Mutating a minibinder against a Sphingomonas histidine phosphatase family protein

The surface this binder covered, on a histidine phosphatase family protein from Sphingomonas, ran from a pocket lined with arginine and histidine, across a helix, to a largely nonpolar patch at that helix's end. The binder, 88 residues long, met it with its second and third helices and its C-terminal tail. All structures and outcomes here came from computation, and none from an experiment.

Target sequence: MRVRSLTMFRHAKTEHDSPSGRDFDRVLAERGRRDATRMGDEFRALGLSWDLVLSSPARRAAQTANLAGLDPVYDERIYDASTGYLLAIVQETPSSVRRLMLVGHNPGFEQLAAMLAGLPLDMATGTAVELVLPVDDWAAVGKERGTLARMLRPKELG

Starting binder: MSVEEKLKQEIEEAQKRIDEVYASKDASKKEKKEAKRAYKEAIFELNQYYLEQGNLDGLIDFGDLVKKWIESGTPEQKKQRKEIFGDD

Modelled complex:
Amino acid sequence: MRVRSLTMFRHAKTEHDSPSGRDFDRVLAERGRRDATRMGDEFRALGLSWDLVLSSPARRAAQTANLAGLDPVYDERIYDASTGYLLAIVQETPSSVRRLMLVGHNPGFEQLAAMLAGLPLDMATGTAVELVLPVDDWAAVGKERGTLARMLRPKELG
Amino acid sequence: MSVEEKLKQEIEEAQKRIDEVYASKDASKKEKKEAKRAYKEAIFELNQYYLEQGNLDGLIDFGDLVKKWIESGTPEQKKQRKEIFGDD
């Protein structure tokens, strides 16, 4: 069976305001910083790793990825991306990548995850969902329903 | 009424329900959460219908739909709707 793994990681809890007044520059709240660190610890405890981590460059997503220890490559298209844009990014992923992580934002993340899994889900801040997709390459993602393999939430970590 | 039309109507009803619940001083946190969930689920159901029909062009982007809905409101409604969905 040929499969690809897509993990979608919504940025952690964020301050309402930013020093610049721009949404791009909003930073994680203290709880969000703790949650991002704890999520990274959980990824390592479970032995999870990725061949490629793509992150929105927005401050809150970058902080989330870095505090989780993920070593992201930044992709501006992920910032406030629609579901269609996110799907296109996933479909463009090189075939050498078997396990892809995206770090970014709702509502696009939540909607794409629900559509690919074929079931409604709710991705609070700091949630990571792993989908196992029945494809030989990323270009075919979306043709068949995937499986929700894992959902990790900061609130459910001890 | 077609299945598609009924599903679209459910989305509109969910939007009205959110406006009603968040404008009410008596609504509980549970009622607010349920109204928001019902809206997301209505959109999910229409998109599942489109996927089952093989209609990828018909898929509704949640973010685009919410942006249009926010902007269609009065100034007071725009502010309220942004607070409900704009904190990401």
């Amino acid at each position: 069976m040929r499969v690809r793994s897509l993990t979608m990681f919504r940025h952690a809890k964020t301050e309402h305001d930013s020093p610049s007044g721009r949404d791009f520059d909003r930073v994680l709240a203290e709880r969000g910083r703790r949650d991002a660190t704890r999520m990274g610890d959980e990824f390592r405890a479970l032995g999870l790793s990725w061949d490629l981590v793509l992150s929105s460059p927005a401050r809150r997503a970058a902080q989330t990825a870095n505090l989780a220890g993920l070593d992201p490559v930044y992709d501006e298209r992920i910032y406030d991306a629609s579901t269609g844009y996110l799907l296109a990014i996933v479909q463009e992923t090189p075939s050498s990548v078997r396990r892809l992580m995206l770090v970014g934002h709702n509502p696009g993340f939540e909607q794409l995850a629900a559509m690919l899994a074929g079931l409604p889900l709710d991705m609070a801040t700091g949630t990571a969902v792993e989908l196992v997709l029945p494809v030989d390459d990323w270009a075919a993602v979306g043709k068949e329903r995937g499986t929700l393999a894992r959902m990790l939430r900061p609130k459910e970590l001890g | 009424m077609s299945v598609e039309e009924k599903l679209k109507q459910e989305i509109e009803e969910a939007q009205k329900r959110i406006d009603e619940v968040y404008a009410s001083k008596d609504a509980s946190k549970k009622e607010k959460k349920e109204a928001k969930r019902a809206y997301k689920e209505a959109i999910f159901e229409l998109n599942q219908y489109y996927l089952e029909q093989g209609n990828l062009d018909g898929l509704i982007d949640f973010g685009d739909l919410v942006k249009k809905w926010i902007e269609s409101g009065t100034p007071e409604q725009k502010k309220q709707r942004k607070e409900i969905f704009g904190d990401d």

Each design added mutations to the incumbent, the best binder up to that point, and was compared with it. Mutations always refer to the binder.

1. The first design made W69Y in the third helix, where the tryptophan had no lasting contact with the target. The predicted stability of the complex was essentially unchanged, and the starting binder remained the incumbent. The tyrosine made no steady contact either.

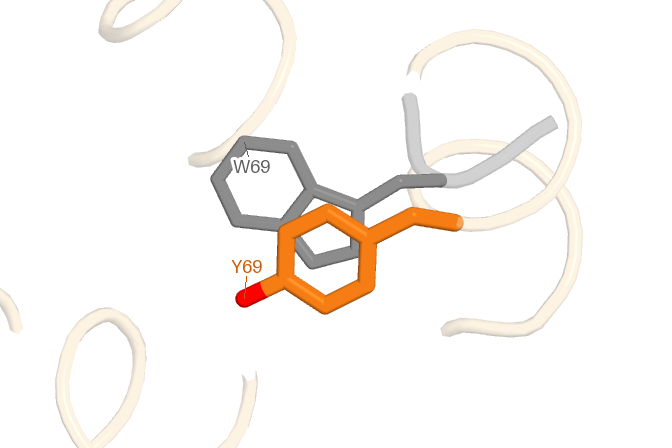
W69Y, with the old side chain gray and the new one orange; target residues, blue in the close-ups, are too distant to appear here. In every panel, a dashed line is a polar contact in that particular model; the text goes by what most predictions agree on, which may be fewer bonds.

2. G63Y came paired with D88T. G63, in the third helix, grazed target P107, while the terminal D88 formed a salt bridge with target R10, lay against H11, H105 and N106, and hydrogen-bonded to R60 and N106. The pair was predicted to destabilize the complex greatly and was dropped. The binder could not be placed reliably, so lost charge and added bulk both remained possible causes.

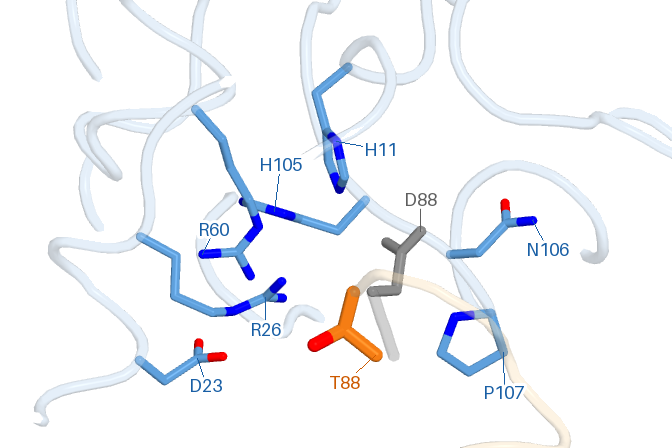
D88T with target H11, R26, R60, H105, N106 and P107.

3. F62I replaced a third-helix phenylalanine that rested on target P107 and Q111, its backbone hydrogen-bonded to Q111. This was computed to be favorable and became the incumbent. Isoleucine kept the same contacts, so they did not explain the gain; perhaps the smaller side chain fitted more easily.

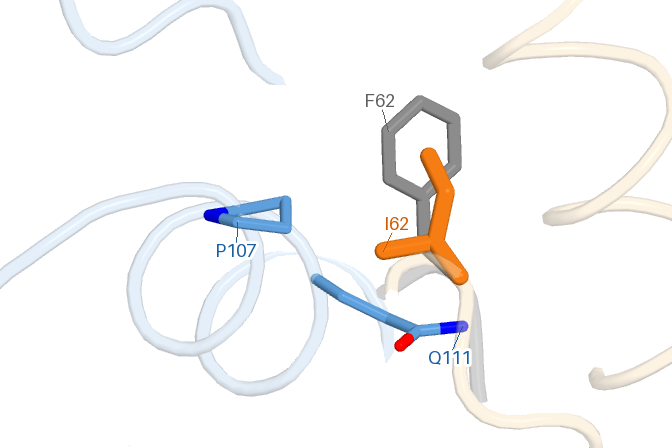
F62I with target P107 and Q111.

4. D88S altered the tail, where the aspartate now paired with target R10 and its backbone hydrogen-bonded to H11, R26 and R60. The mutation was predicted to destabilize the complex and was set aside. Serine held no steady contact, suggesting that the arginine-rich pocket needed a negative side chain to keep the tail in place.

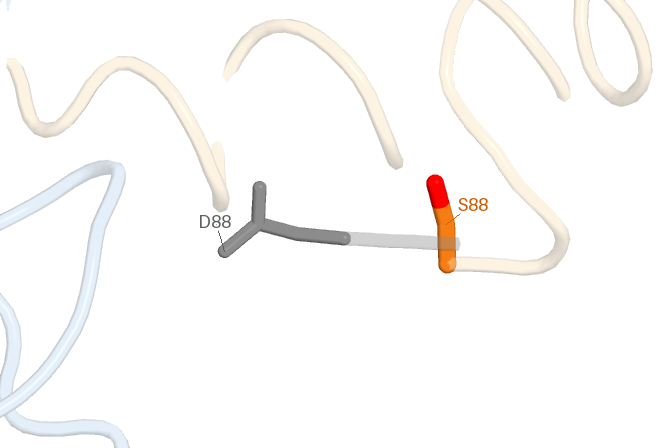
D88S, with the old binder laid onto the new pose and no target residue near enough to draw.

5. V66Y enlarged a third-helix residue that had no regular partner on the target. It was predicted to stabilize the complex and joined F62I in the incumbent. The tyrosine reached target P107, although the backbone bond from binder D88 to target R26 disappeared. Aromatic rings sit well against proline, which probably accounted for the gain.

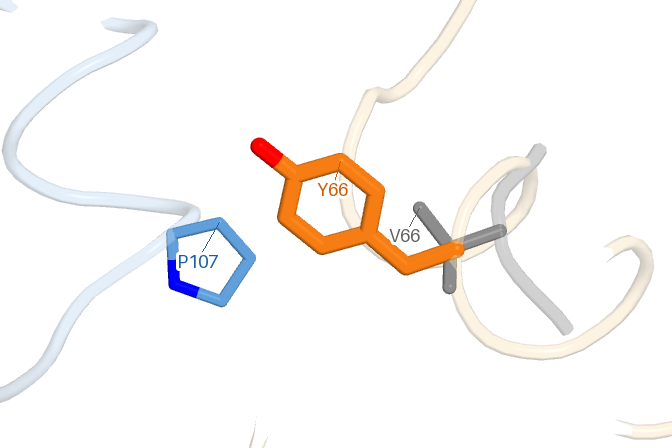
V66Y with target P107.

6. Next came F44A with I62W. F44, in the second helix, covered the target patch of A114, G118, L119 and P120, and I62 lay against P107 and Q111. The combination was computed to be unfavorable and was not kept. Neither new residue held a contact, and the binder shifted, bringing its I43 to target Q111 and its N47 and L51 to M115. Uncovering the patch was a plausible cost, though the two mutations could not be separated.

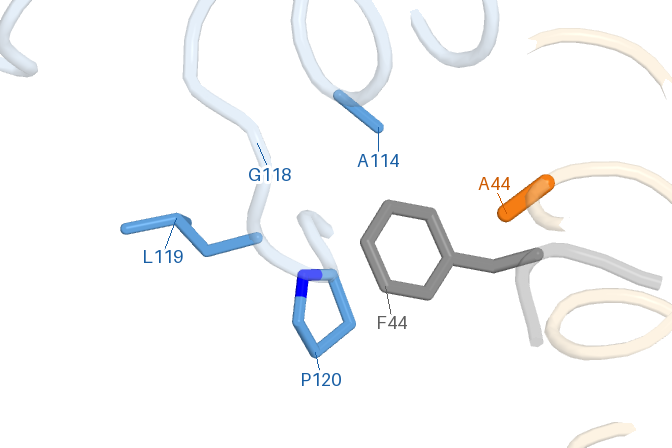
F44A with target A114, G118, L119 and P120.

7. F44W and G63D changed the ring on that patch and the glycine skimming target P107. Together they were predicted to destabilize the complex severely, and the incumbent stood. Tryptophan still covered the patch and hydrogen-bonded to the backbone of target A114. The aspartate brushed target P107 and D80, and binder D88 lost its bond to target H11. Repulsion from D80 or the larger ring could have been responsible.

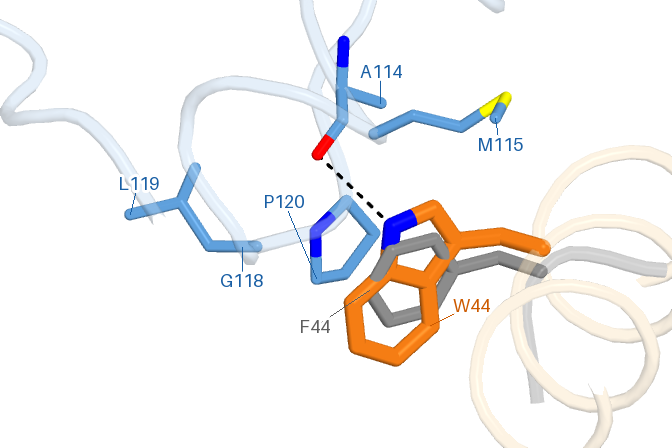
F44W with target A114, M115, G118, L119 and P120.

8. Q48S accompanied D88P. Q48, in the second helix, just reached target G118, and D88 held R10 by a salt bridge and H11 through its backbone. The result was computed to be highly unfavorable and was discarded. In a shifted pose, serine lost touch with the target, while proline made backbone bonds to H11 and R60 but had no charge to offer R10. That missing charge was a likely contributor, though not isolated here.

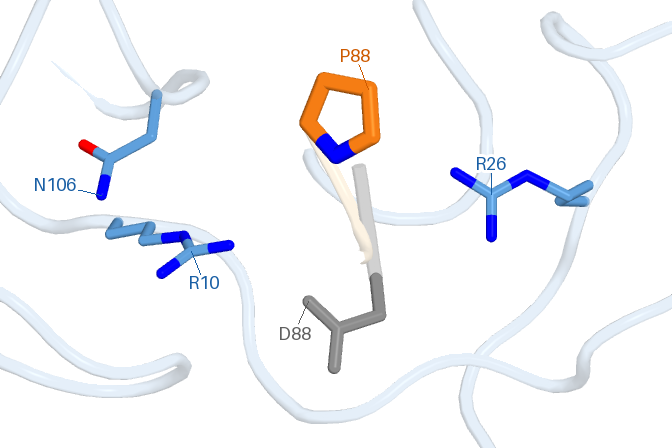
D88P with target R10, R26 and N106, the old binder laid onto the new pose.

9. F44S with D88F exchanged both the ring on the target's nonpolar patch and the aspartate paired with target R10. A large destabilization was predicted, and neither mutation was retained. No dependable binding arrangement emerged, perhaps because each end of the interface had been given the opposite of the chemistry it suited.

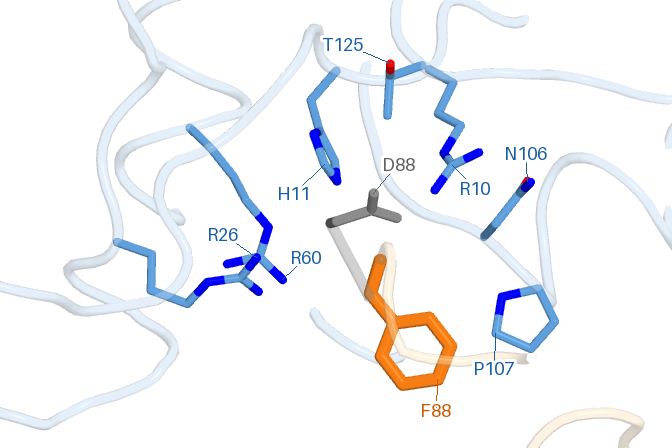
D88F with target R10, H11, R26, R60, N106, P107 and T125.

10. D88L, on its own, replaced the aspartate bound to target R10 and H11. It was computed to be strongly unfavorable, leaving the incumbent in place. Leucine touched only target P107. Although close to aspartate in size, it presumably gained little from a charged, polar pocket.

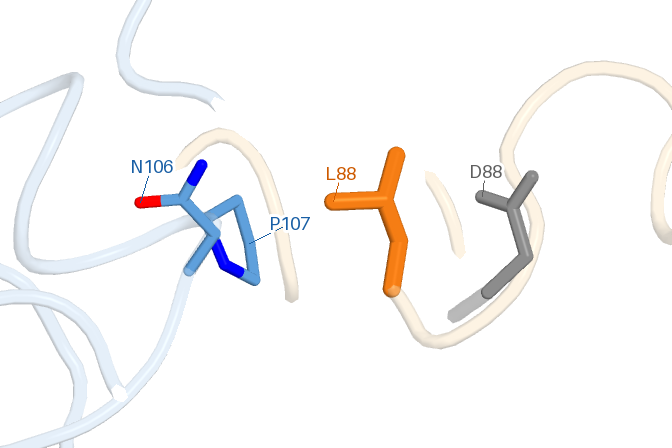
D88L with target N106 and P107, the old binder laid onto the new pose.

11. K40R and F44V both fell in the second helix, where K40 formed salt bridges with target E110 and D122 and F44 covered the neighboring patch. This design was predicted to destabilize the complex sharply and went no further. Its placement was too uncertain to read contacts from. Arginine preserved the charge, making the short valine the likelier cause, but neither was tested alone.

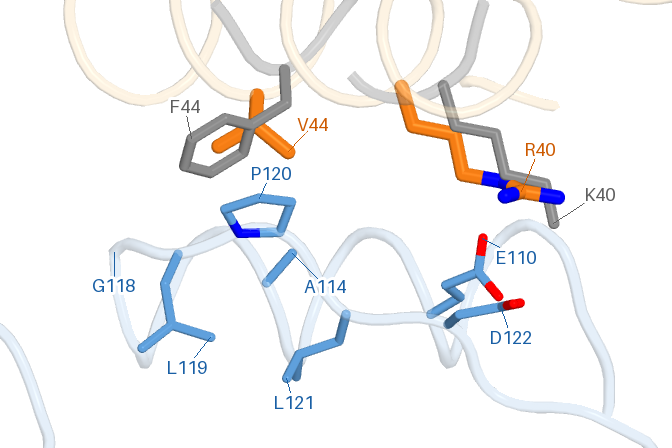
F44V and K40R with target E110, A114, G118, L119, P120 and D122.

12. D88Y put an aromatic ring in place of the aspartate that engaged target R10 and H11. The computed effect was unfavorable, and the aspartate stayed. Tyrosine lay against target N106 and P107 with a backbone bond to R60, and binder L51 reached target M115. These contacts apparently could not make up for the salt bridge.

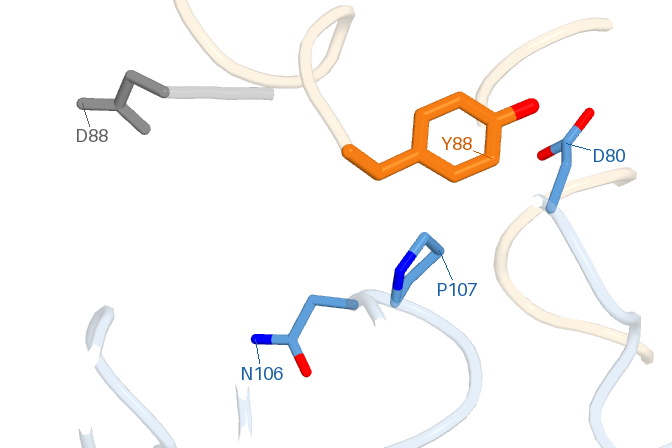
D88Y with target D80, N106 and P107, the old binder laid onto the new pose.

13. F44Y added a hydroxyl to the ring covering target A114, G118, L119 and P120. It was predicted to destabilize the complex greatly and was rejected. Tyrosine kept those partners and hydrogen-bonded to the backbones of G118 and L119. In the tail, binder D87 traded target R26 for R10 and H11, while D88 lost its bond to H11. The contacts did not readily explain so large a penalty, though burying a hydroxyl may have cost more than its bonds returned.

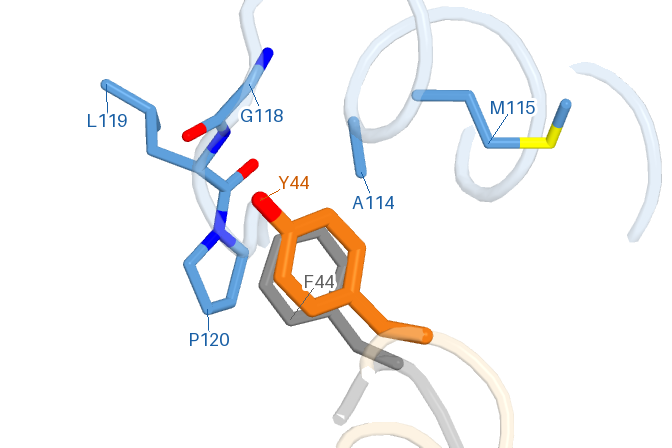
F44Y with target A114, M115, G118, L119 and P120.

14. F44M gave the same patch a flexible nonpolar chain in place of the ring. This was computed to be unfavorable, so phenylalanine remained. Methionine reached target M115, as did binder N47 and L51, but it lost P120, and the backbone bonds from binder I60 and I62 to target Q111 vanished. The patch seemed to prefer phenylalanine's shape as well as its nonpolar character.

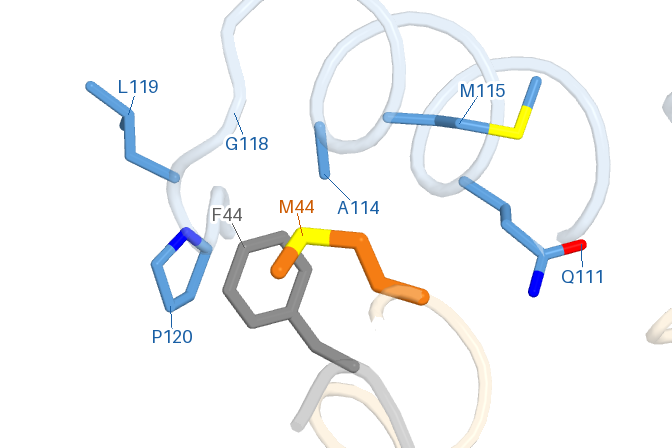
F44M with target Q111, A114, M115, G118, L119 and P120.

15. Q48M and I62Y replaced the glutamine at the edge of target G118 and the isoleucine against P107 and Q111. The pair was predicted to stabilize the complex and became the incumbent. Methionine settled against target M115 and G118, whereas tyrosine had no steady contact. The binder shifted, bringing its I43 to target Q111 and its N47 and L51 to M115, and giving up the bond from its I60 to Q111. Better nonpolar coverage of M115 may have helped, but neither mutation could be credited alone.

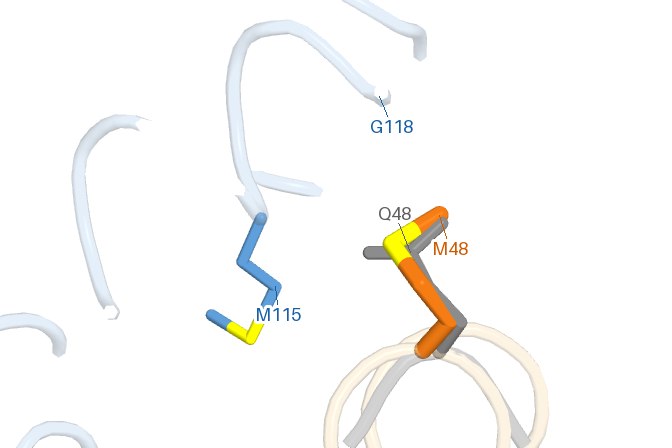
Q48M with target M115 and G118, the old binder laid onto the new pose.

That design was the best overall, carrying Q48M, V66Y and I62Y, the last superseding F62I. Its interface was modelled with confidence, and it was predicted to form a much more stable complex than the starting binder.

Final binder: MSVEEKLKQEIEEAQKRIDEVYASKDASKKEKKEAKRAYKEAIFELNMYYLEQGNLDGLIDYGDLYKKWIESGTPEQKKQRKEIFGDD

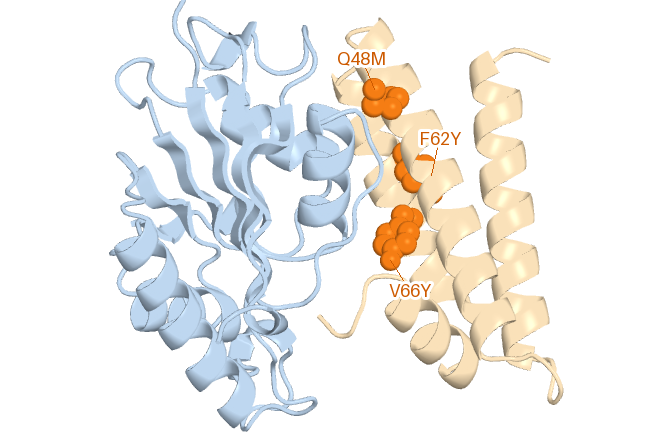
The final complex, with the target pale blue, the binder pale orange and side chains that differ from the start as orange spheres.

The predictions favored a binder with an acidic tail in the target's basic pocket: D88 paired with target R10 and R60, and D87 with K13 and R26. They also favored phenylalanine at binder position 44, over target A114, G118, L119 and P120, and tyrosine at 66 against P107. In the final model, binder M48, L51 and L59 gave nonpolar cover to target M115, while binder K40 met target E110 and D122, and binder K67 met target D80, although the value of these contacts was not tested individually. Position 62 needed no direct contact in that pose.

The changes to avoid were removing the charge at 88 and replacing F44, even with a close relative. Designs that replaced G63 also fared badly, though always alongside another suspect mutation. Extra hydrogen bonds alone were no guarantee of better predicted binding.